# Mutating a minibinder against an ATP-dependent exoDNAse beta subunit

Target, from Frigidibacter mobilis (possibly one domain of the protein): MKIESIAVRNFRCFGAEWMEISLQEQVTAFVGGNGSGKTALFQALSRLFGVTRADRSVTKKDFHIAQDEEELPNGRALEIECLLGFPELDEEEDEDASAIPDFFNHMAASGPDEPLKVRMRLVARWIEDGTPDGTVEEDIRWITTLGNEL

Starting binder, 92 residues: GEEPSEEERERALRRFKSLIEFLKYFAKFLKKEKKEGGISREELQIELAILYRFLEMAPEEAWAAYGDDPDFDAFLRDEVIAVADDFEAVVN

The two are predicted to dock like this:
């Protein structure tokens, strides 16, 4: 299983335009790096796939505040998306691969005659509620197309 | 409506079962790769974290369709626990 790309918007240092990073190497090489852009992408991965619920929880700090903004505006949405590939399943001829066709029909972004791709999107919205931290509403879903479902 | 249609419930159950079957299949694949030395411990931990996230997402639609049925709720929990046990078995 590979994380083929990660895309973010309105997340940490990344603004309103989608920032997509194509991942060509193993995830371990990506996880081992330290830097401002790399740190934000590790945090985006943690919101999708963090081991604990705390690591997966979006907070007010995750939302981008633009240079011309004095404070986080009510209703700002951030988005974190990844594309997952399963190259090992293309090489696998195991007899128990019958579950894969059903998964394609319900979850996959790719067609049944294409390599299996899974596309996931986390959307979080910050809601001003009179407290310093506000409320964060989160939704995560499967995106069943490779195209522009934005 | 105030409750899901029969078709909506059937679709929700099919989606849940298909994902559970996929996760069980992939857990067996990872266990084989670990045993044969085809995957590092670090790679295995990352892949299991992704599979745990899939498992966490699996019941959401099904619970929306069946949330007031305690027998169905027990079935969902049992299936989720069985997959989690398979993931634990990959590590151990």
């Amino acid at each position: 299983m590979k994380i083929e790309s990660i895309a973010v918007r309105n997340f940490r240092c990344f603004g309103a335009e989608w920032m997509e990073i194509s991942l060509q190497e193993q995830v371990t090489a990506f996880v081992g790096g330290n830097g401002s852009g790399k740190t934000a992408l590790f945090q985006a991965l943690s919101r999708l796939f963090g081991v604990t619920r705390a690591d997966r929880s979006v907070t007010k700090k995750d939302f981008h505040i633009a240079q011309d903004e004095e404070e986080l505006p009510n209703g700002r949405a951030l988005e974190i998306e990844c594309l997952l590939g399963f190259p090992e399943l293309d090489e696998e001829e195991d007899e128990d691969a019958s579950a894969i066709p059903d998964f394609f029909n319900h979850m996959a972004a790719s067609g049944p005659d294409e390599p299996l791709k899974v596309r996931m999107r986390l959307v979080a919205r910050w809601i001003e509620d009179g407290t310093p931290d506000g409320t964060v509403e989160e939704d995560i879903r499967w995106i069943t197309t490779l195209g522009n479902e934005l | 409506g105030e409750e899901p249609s029969e078709e909506e419930r059937e679709r929700a159950l099919r989606r849940f079962k298909s994902l559970i079957e996929f996760l069980k299949y992939f857990a067996k694949f990872l266990k084989k790769e670990k045993k044969e030395g085809g995957i590092s411990r670090e790679e295995l931990q990352i892949e299991l974290a992704i599979l745990y996230r899939f498992l966490e997402m699996a019941p959401e639609e099904a619970w929306a369709a069946y949330g007031d049925d305690p027998d169905f709720d027990a079935f969902l929990r049992d299936e989720v626990i069985a997959v989690a046990d398979d993931f634990e078995a990959v590590v151990n």

The site combined a hydrophobic patch (target M1, I3, F49, L84, F86, F103, M120 and W142) with charged residues such as R56, E88 and D102. Binder helix 1 lay along target F86 to M107, while helix 2 covered the N-terminus, F49 and W142.

All structures and binding effects here were computed, not measured. Each variant was compared with the template, meaning the best design up to that point.

## Around target M1 and E88

The first variant combined F26N and A49G. Binder F26 had packed against target M1, F86, E88 and L89, while A49 only grazed target F49. Predicted binding was greatly reduced. N26 hardly reached M1 and E88, the pose shifted, and binder R15 lost its hydrogen bond to the target H106 backbone. Lost packing or a helix-loosening glycine could have contributed, but the pair did not separate them.

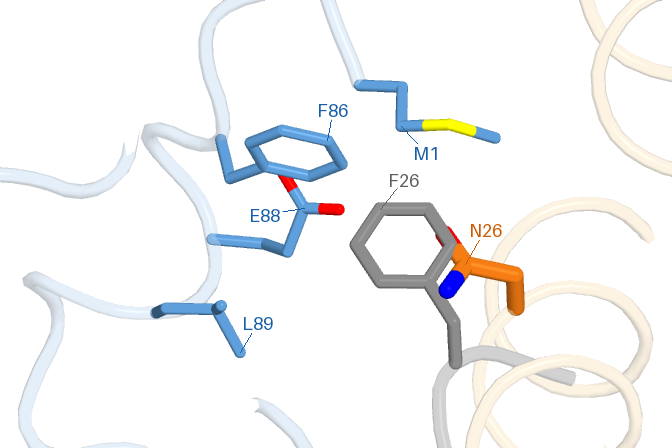
F26N beside target M1, F86, E88 and L89, with the old side chain gray, the new one orange and target residues blue. Here and below, any dashes link polar atoms that lie close in one sampled model; some don't hold up in repeat predictions, and the text doesn't count them.

Next came E42P with E47K. Binder E42 had no stable contact, whereas E47 packed on target M1 and hydrogen-bonded to its backbone, close to the like-charged E88. Predicted binding was essentially unchanged, so the starting design remained the template. K47 kept both M1 interactions and P42 made no lasting contact. Relieving the charge repulsion apparently offered little in this pairing.

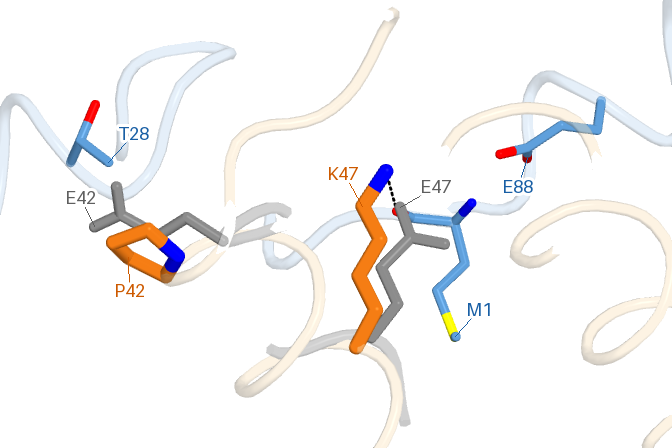
E47K and E42P, shown with target M1, T28 and E88.

E21Q and F22Y altered a glutamate that brushed target A99 and a ring that sat on target F86, F103 and L116. The variant ranked worse. In a shifted pose, Y22 hydrogen-bonded to E88 and packed on M1, F86, E88, L89, P101 and F104, while Q21 had no steady partner. Binder R15 lost its hold on H106 and M107, so the new contacts may not have repaid the rearrangement.

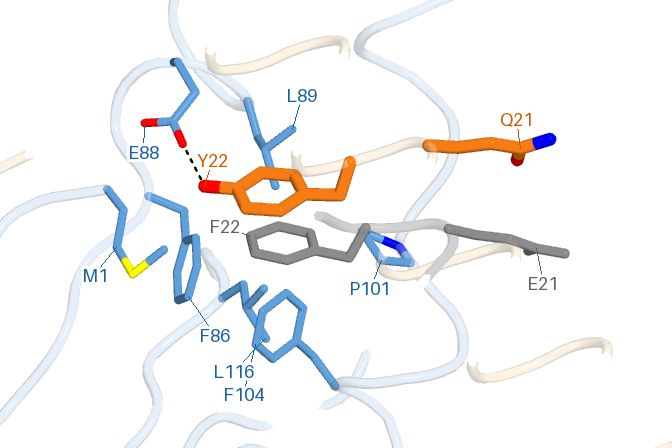
F22Y and E21Q with target M1, F86, E88, L89, P101, F104 and L116.

## The hydrophobic patch near target F103 and W142

L19N was paired with R53P. Binder L19 had rested on target F103 and W142. Binder R53 had hydrogen-bonded to the target L48 backbone and packed on F49, R56 and I140. Predicted affinity fell sharply, and no reliable pose emerged. Either mutation could explain this, since asparagine is polar for an aromatic surface and proline interrupts a helix's backbone hydrogen bonds.

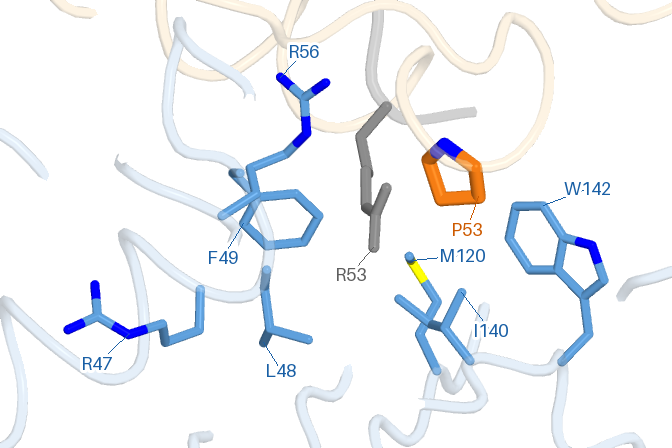
R53P laid onto the earlier design's pose, with target R47, L48, F49, R56, M120, I140 and W142.

E42H and F54V changed the noncontacting binder E42 and a phenylalanine lodged against target L84, M120 and W142. The result was a large predicted loss, with no dependable placement of the binder. Position 42 had already accepted proline, so suspicion fell on valine, probably too short to fill the ring's space.

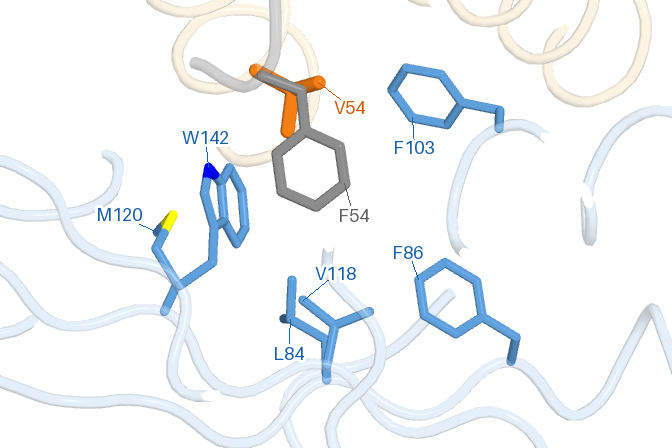
F54V among target L84, F86, F103, V118, M120 and W142.

Another variant joined E47K, at the contact with target M1, to F54Y on the L84, M120 and W142 surface. It ranked far worse and could not be positioned with confidence. E47K had been tolerated earlier, making tyrosine the likelier cause. Its hydroxyl may have been buried without a hydrogen-bond partner.

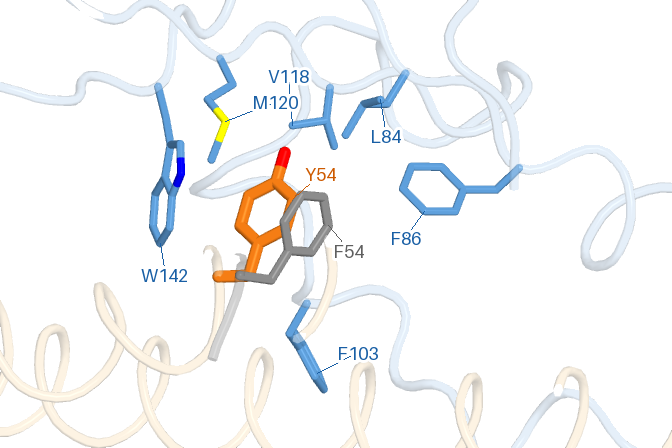
F54Y among target L84, F86, F103, V118, M120 and W142.

E21A and F22I revisited the glancing contact with target A99 and the ring against F86, F103 and L116. This design was expected to be a much weaker binder, and its pose was unresolved. Isoleucine is hydrophobic, but its branched shape may substitute poorly for a flat ring, though E21A could also have mattered.

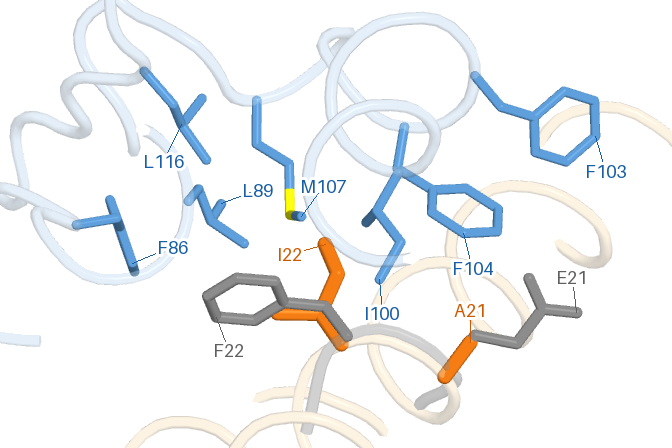
F22I and E21A with target F86, L89, I100, F103, F104, M107 and L116.

L19F enlarged the side chain on target F103 and W142, while E47L replaced the glutamate bonded to the target M1 backbone. Predicted binding dropped steeply, leaving no trustworthy complex to inspect. Phenylalanine may have crowded its aromatic neighbors, and a leucine side chain at 47 could not hydrogen-bond.

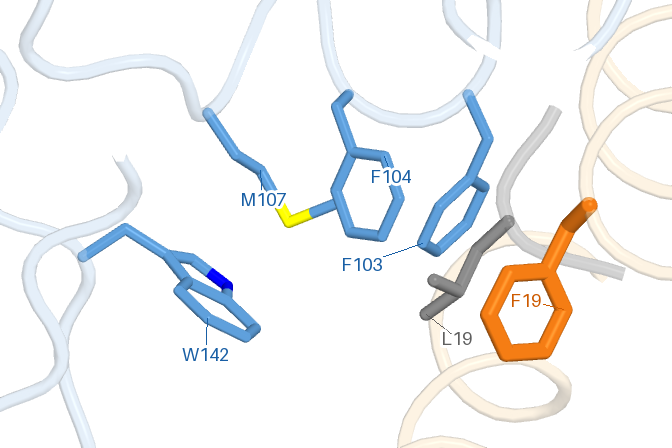
L19F facing target F103, F104, M107 and W142.

F22N came with I46G. Binder F22 had its partners in target F86, F103 and L116, and I46 only skimmed target V27. Predicted affinity fell a long way, with no convincing pose. A small amide would cover the hydrophobic surface poorly, and glycine may also have weakened helix 2.

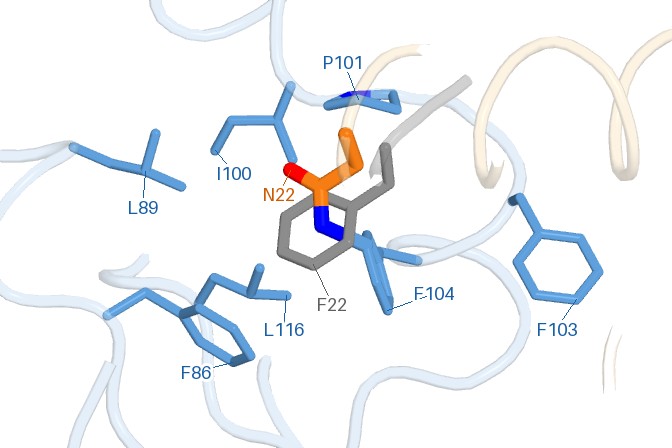
F22N with target F86, L89, I100, P101, F103, F104 and L116.

## Helix 1 and the target's E88 to H106 stretch

R11Y and F26S replaced an arginine with no persistent contact and the ring on target M1, F86, E88 and L89. Predicted binding improved, and this variant became the template. Y11 hydrogen-bonded to target H106, and S26 to target E88. The pose shifted: binder R14 formed a salt bridge with D102, and R15 moved from H106 and M107 to F103, bonding to its backbone.

The new polar contacts may have favored this seating, but neither mutation was tested alone. A ring at 26 was evidently dispensable here, so its removal seems an incomplete explanation for the earlier F26N/A49G result.

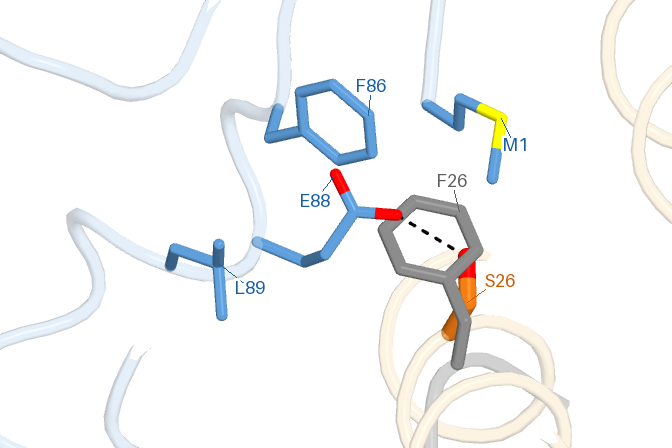
F26S beside target M1, F86, E88 and L89.

On this template, L19F was combined with K28I. Binder L19 now packed on target F103 and F104, and K28 formed salt bridges with target D94 and D96. The variant ranked far worse and yielded no credible pose. Isoleucine could not keep those charge pairs, and this second poor result involving L19F suggested limited room at 19.

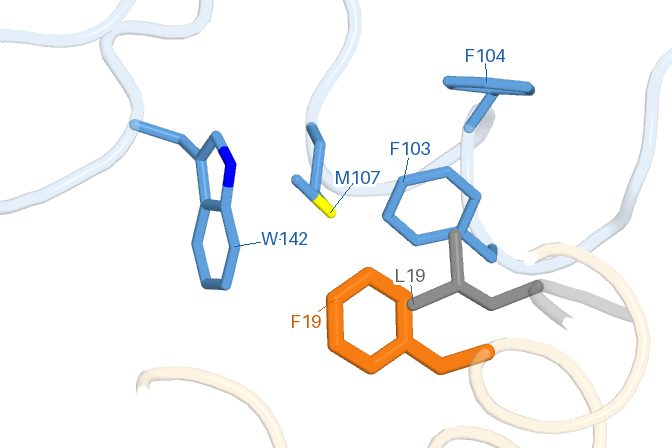
L19F with target F103, F104, M107 and W142.

Y25R and F29H followed. Binder Y25 had packed on target E88, D94, D96 and A97, hydrogen-bonding to D94 and the E88 backbone, while F29 lay on P87 and E88. Predicted affinity held about level, and the template stayed. R25 bonded to the A97 backbone, and H29 kept the ring's packing while adding a hydrogen bond to E91. Binder K32 lost its salt bridge to E91, so gains and losses perhaps canceled along this acidic edge.

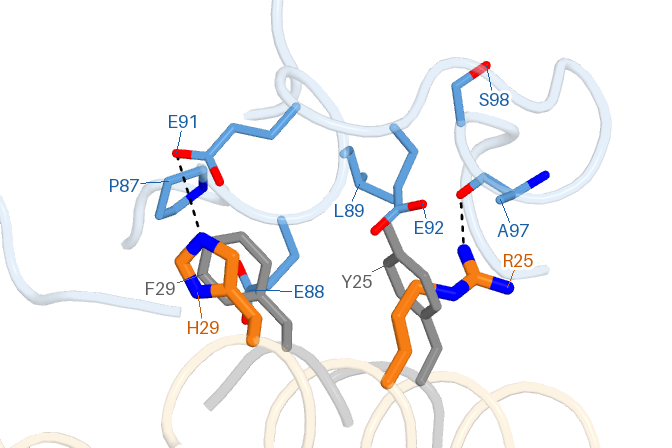
Y25R and F29H with target P87, E88, L89, E91, E92, A97 and S98.

## Both helices, from the target N-terminus to F103

E47N and E61Q changed one glutamate packed on target M1 and K2 and another with no regular contact. The outcome was a predicted loss. N47 packed on M1 and bonded to its backbone but no longer touched K2, and Q61 remained unengaged. The bond from binder S26 to target E88 also disappeared. Since lysine had been tolerated at 47 in the starting design, shorter reach seemed a likelier issue than lost negative charge.

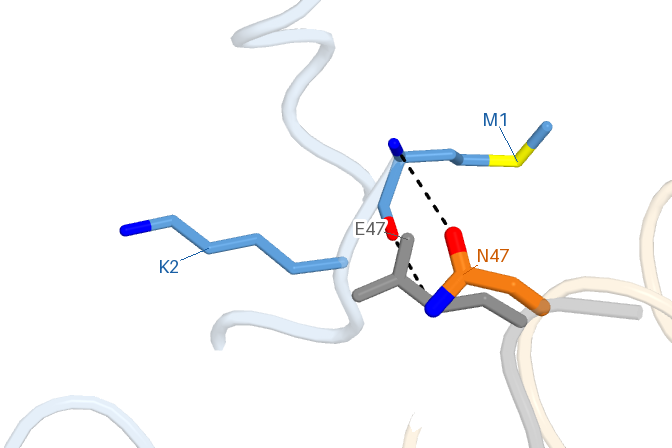
E47N next to target M1 and K2.

L19H accompanied Y25R, replacing the leucine on target F103 and F104 and the tyrosine spanning E88, D94, D96 and A97. Predicted binding was reduced. R25 gained a salt bridge with E92 and bonded to the E88 and A97 backbones, but H19 retained only F103. Y25R had appeared in a neutral variant, which pointed to the more polar histidine as a poor match for the aromatic patch.

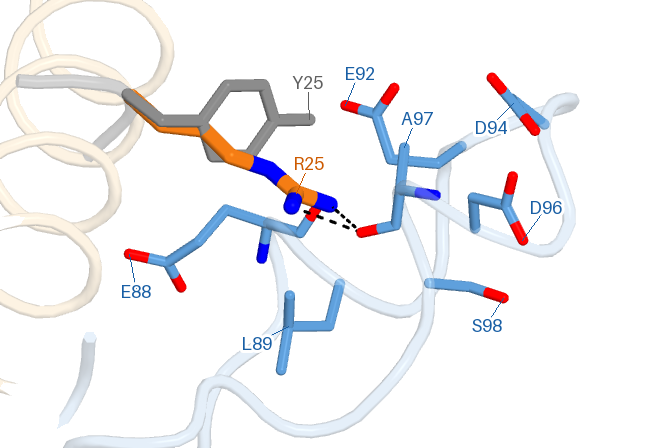
Y25R with target E88, L89, E92, D94, D96, A97 and S98.

I46L and I50V modified neighboring turns of helix 2. Binder I46 had touched target I3, and I50 had packed on M1, K2, I3, F49 and L84. This variant ranked better and took over as the template. L46 still met I3, while V50 kept M1, I3 and F49 but gave up K2 and L84. Elsewhere, binder Y25 gained packing on S98 and lost it on D94, and K32 lost its E91 salt bridge. These contacts did not explain the predicted gain, although the pair may have let the helix settle more comfortably.

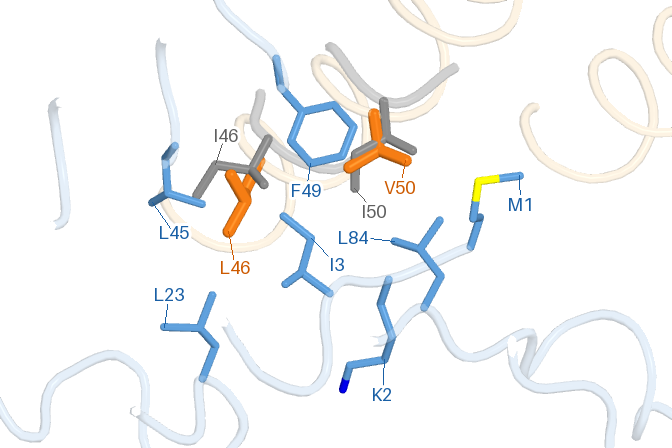
I50V and I46L with target M1, K2, I3, L23, L45, F49 and L84.

R15L and M57V were then made together. Binder R15 had packed on target F103 and bonded to its backbone, and M57 had rested on target W142. Predicted affinity fell heavily. L15 packed on D102 and F103 without the hydrogen bond, while V57 left W142 and scarcely reached F103. Binder Y25 also lost its bond to D94. Both replacements were shorter, so either may have given up a useful anchor.

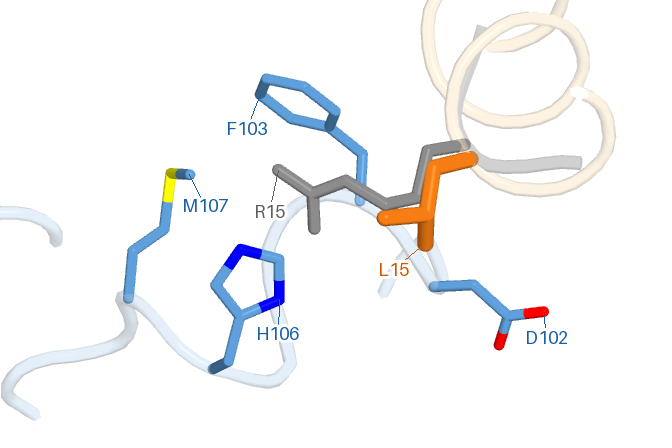
R15L with target D102, F103, H106 and M107.

## What this target wants from a binder

The best design carried R11Y, F26S, I46L and I50V. It ranked far better than the start and had a confidently predicted interface.

Final sequence: GEEPSEEEREYALRRFKSLIEFLKYSAKFLKKEKKEGGISREELQLELAVLYRFLEMAPEEAWAAYGDDPDFDAFLRDEVIAVADDFEAVVN

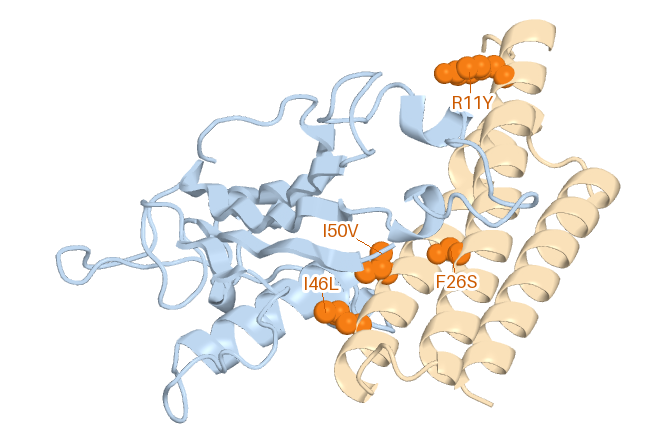
The whole final complex, with the target pale blue, the binder pale orange and side chains that differ from the start as orange spheres.

The predictions favored a closely fitted hydrophobic center. Binder F22 covered target M1, F86, L89, P101 and F104, and F54 met M1, L84, F103, F104, M120 and W142. Phenylalanine appeared best at both, with leucine at 19 against F103 and F104. Aliphatic L46 and V50 suited the surface around target I3, and the long M57 reached W142.

Around that center, the predictions favored polar partners: binder Y11 for target H106, R14 for D102, S18 and R15 for the F103 backbone, and S26 for E88. On helix 2, binder R53 bonded to the target L48 backbone and E56 paired with target R56. Positions 25 and 29 tolerated arginine and histidine together, and 47 seemed to prefer a long polar side chain.

The changes to avoid, as far as paired mutations could show, were polar or bulkier residues at 19, replacement of the rings at 22 and 54, shortening 15 and 57 together, and glycine or proline within the contacting part of helix 2.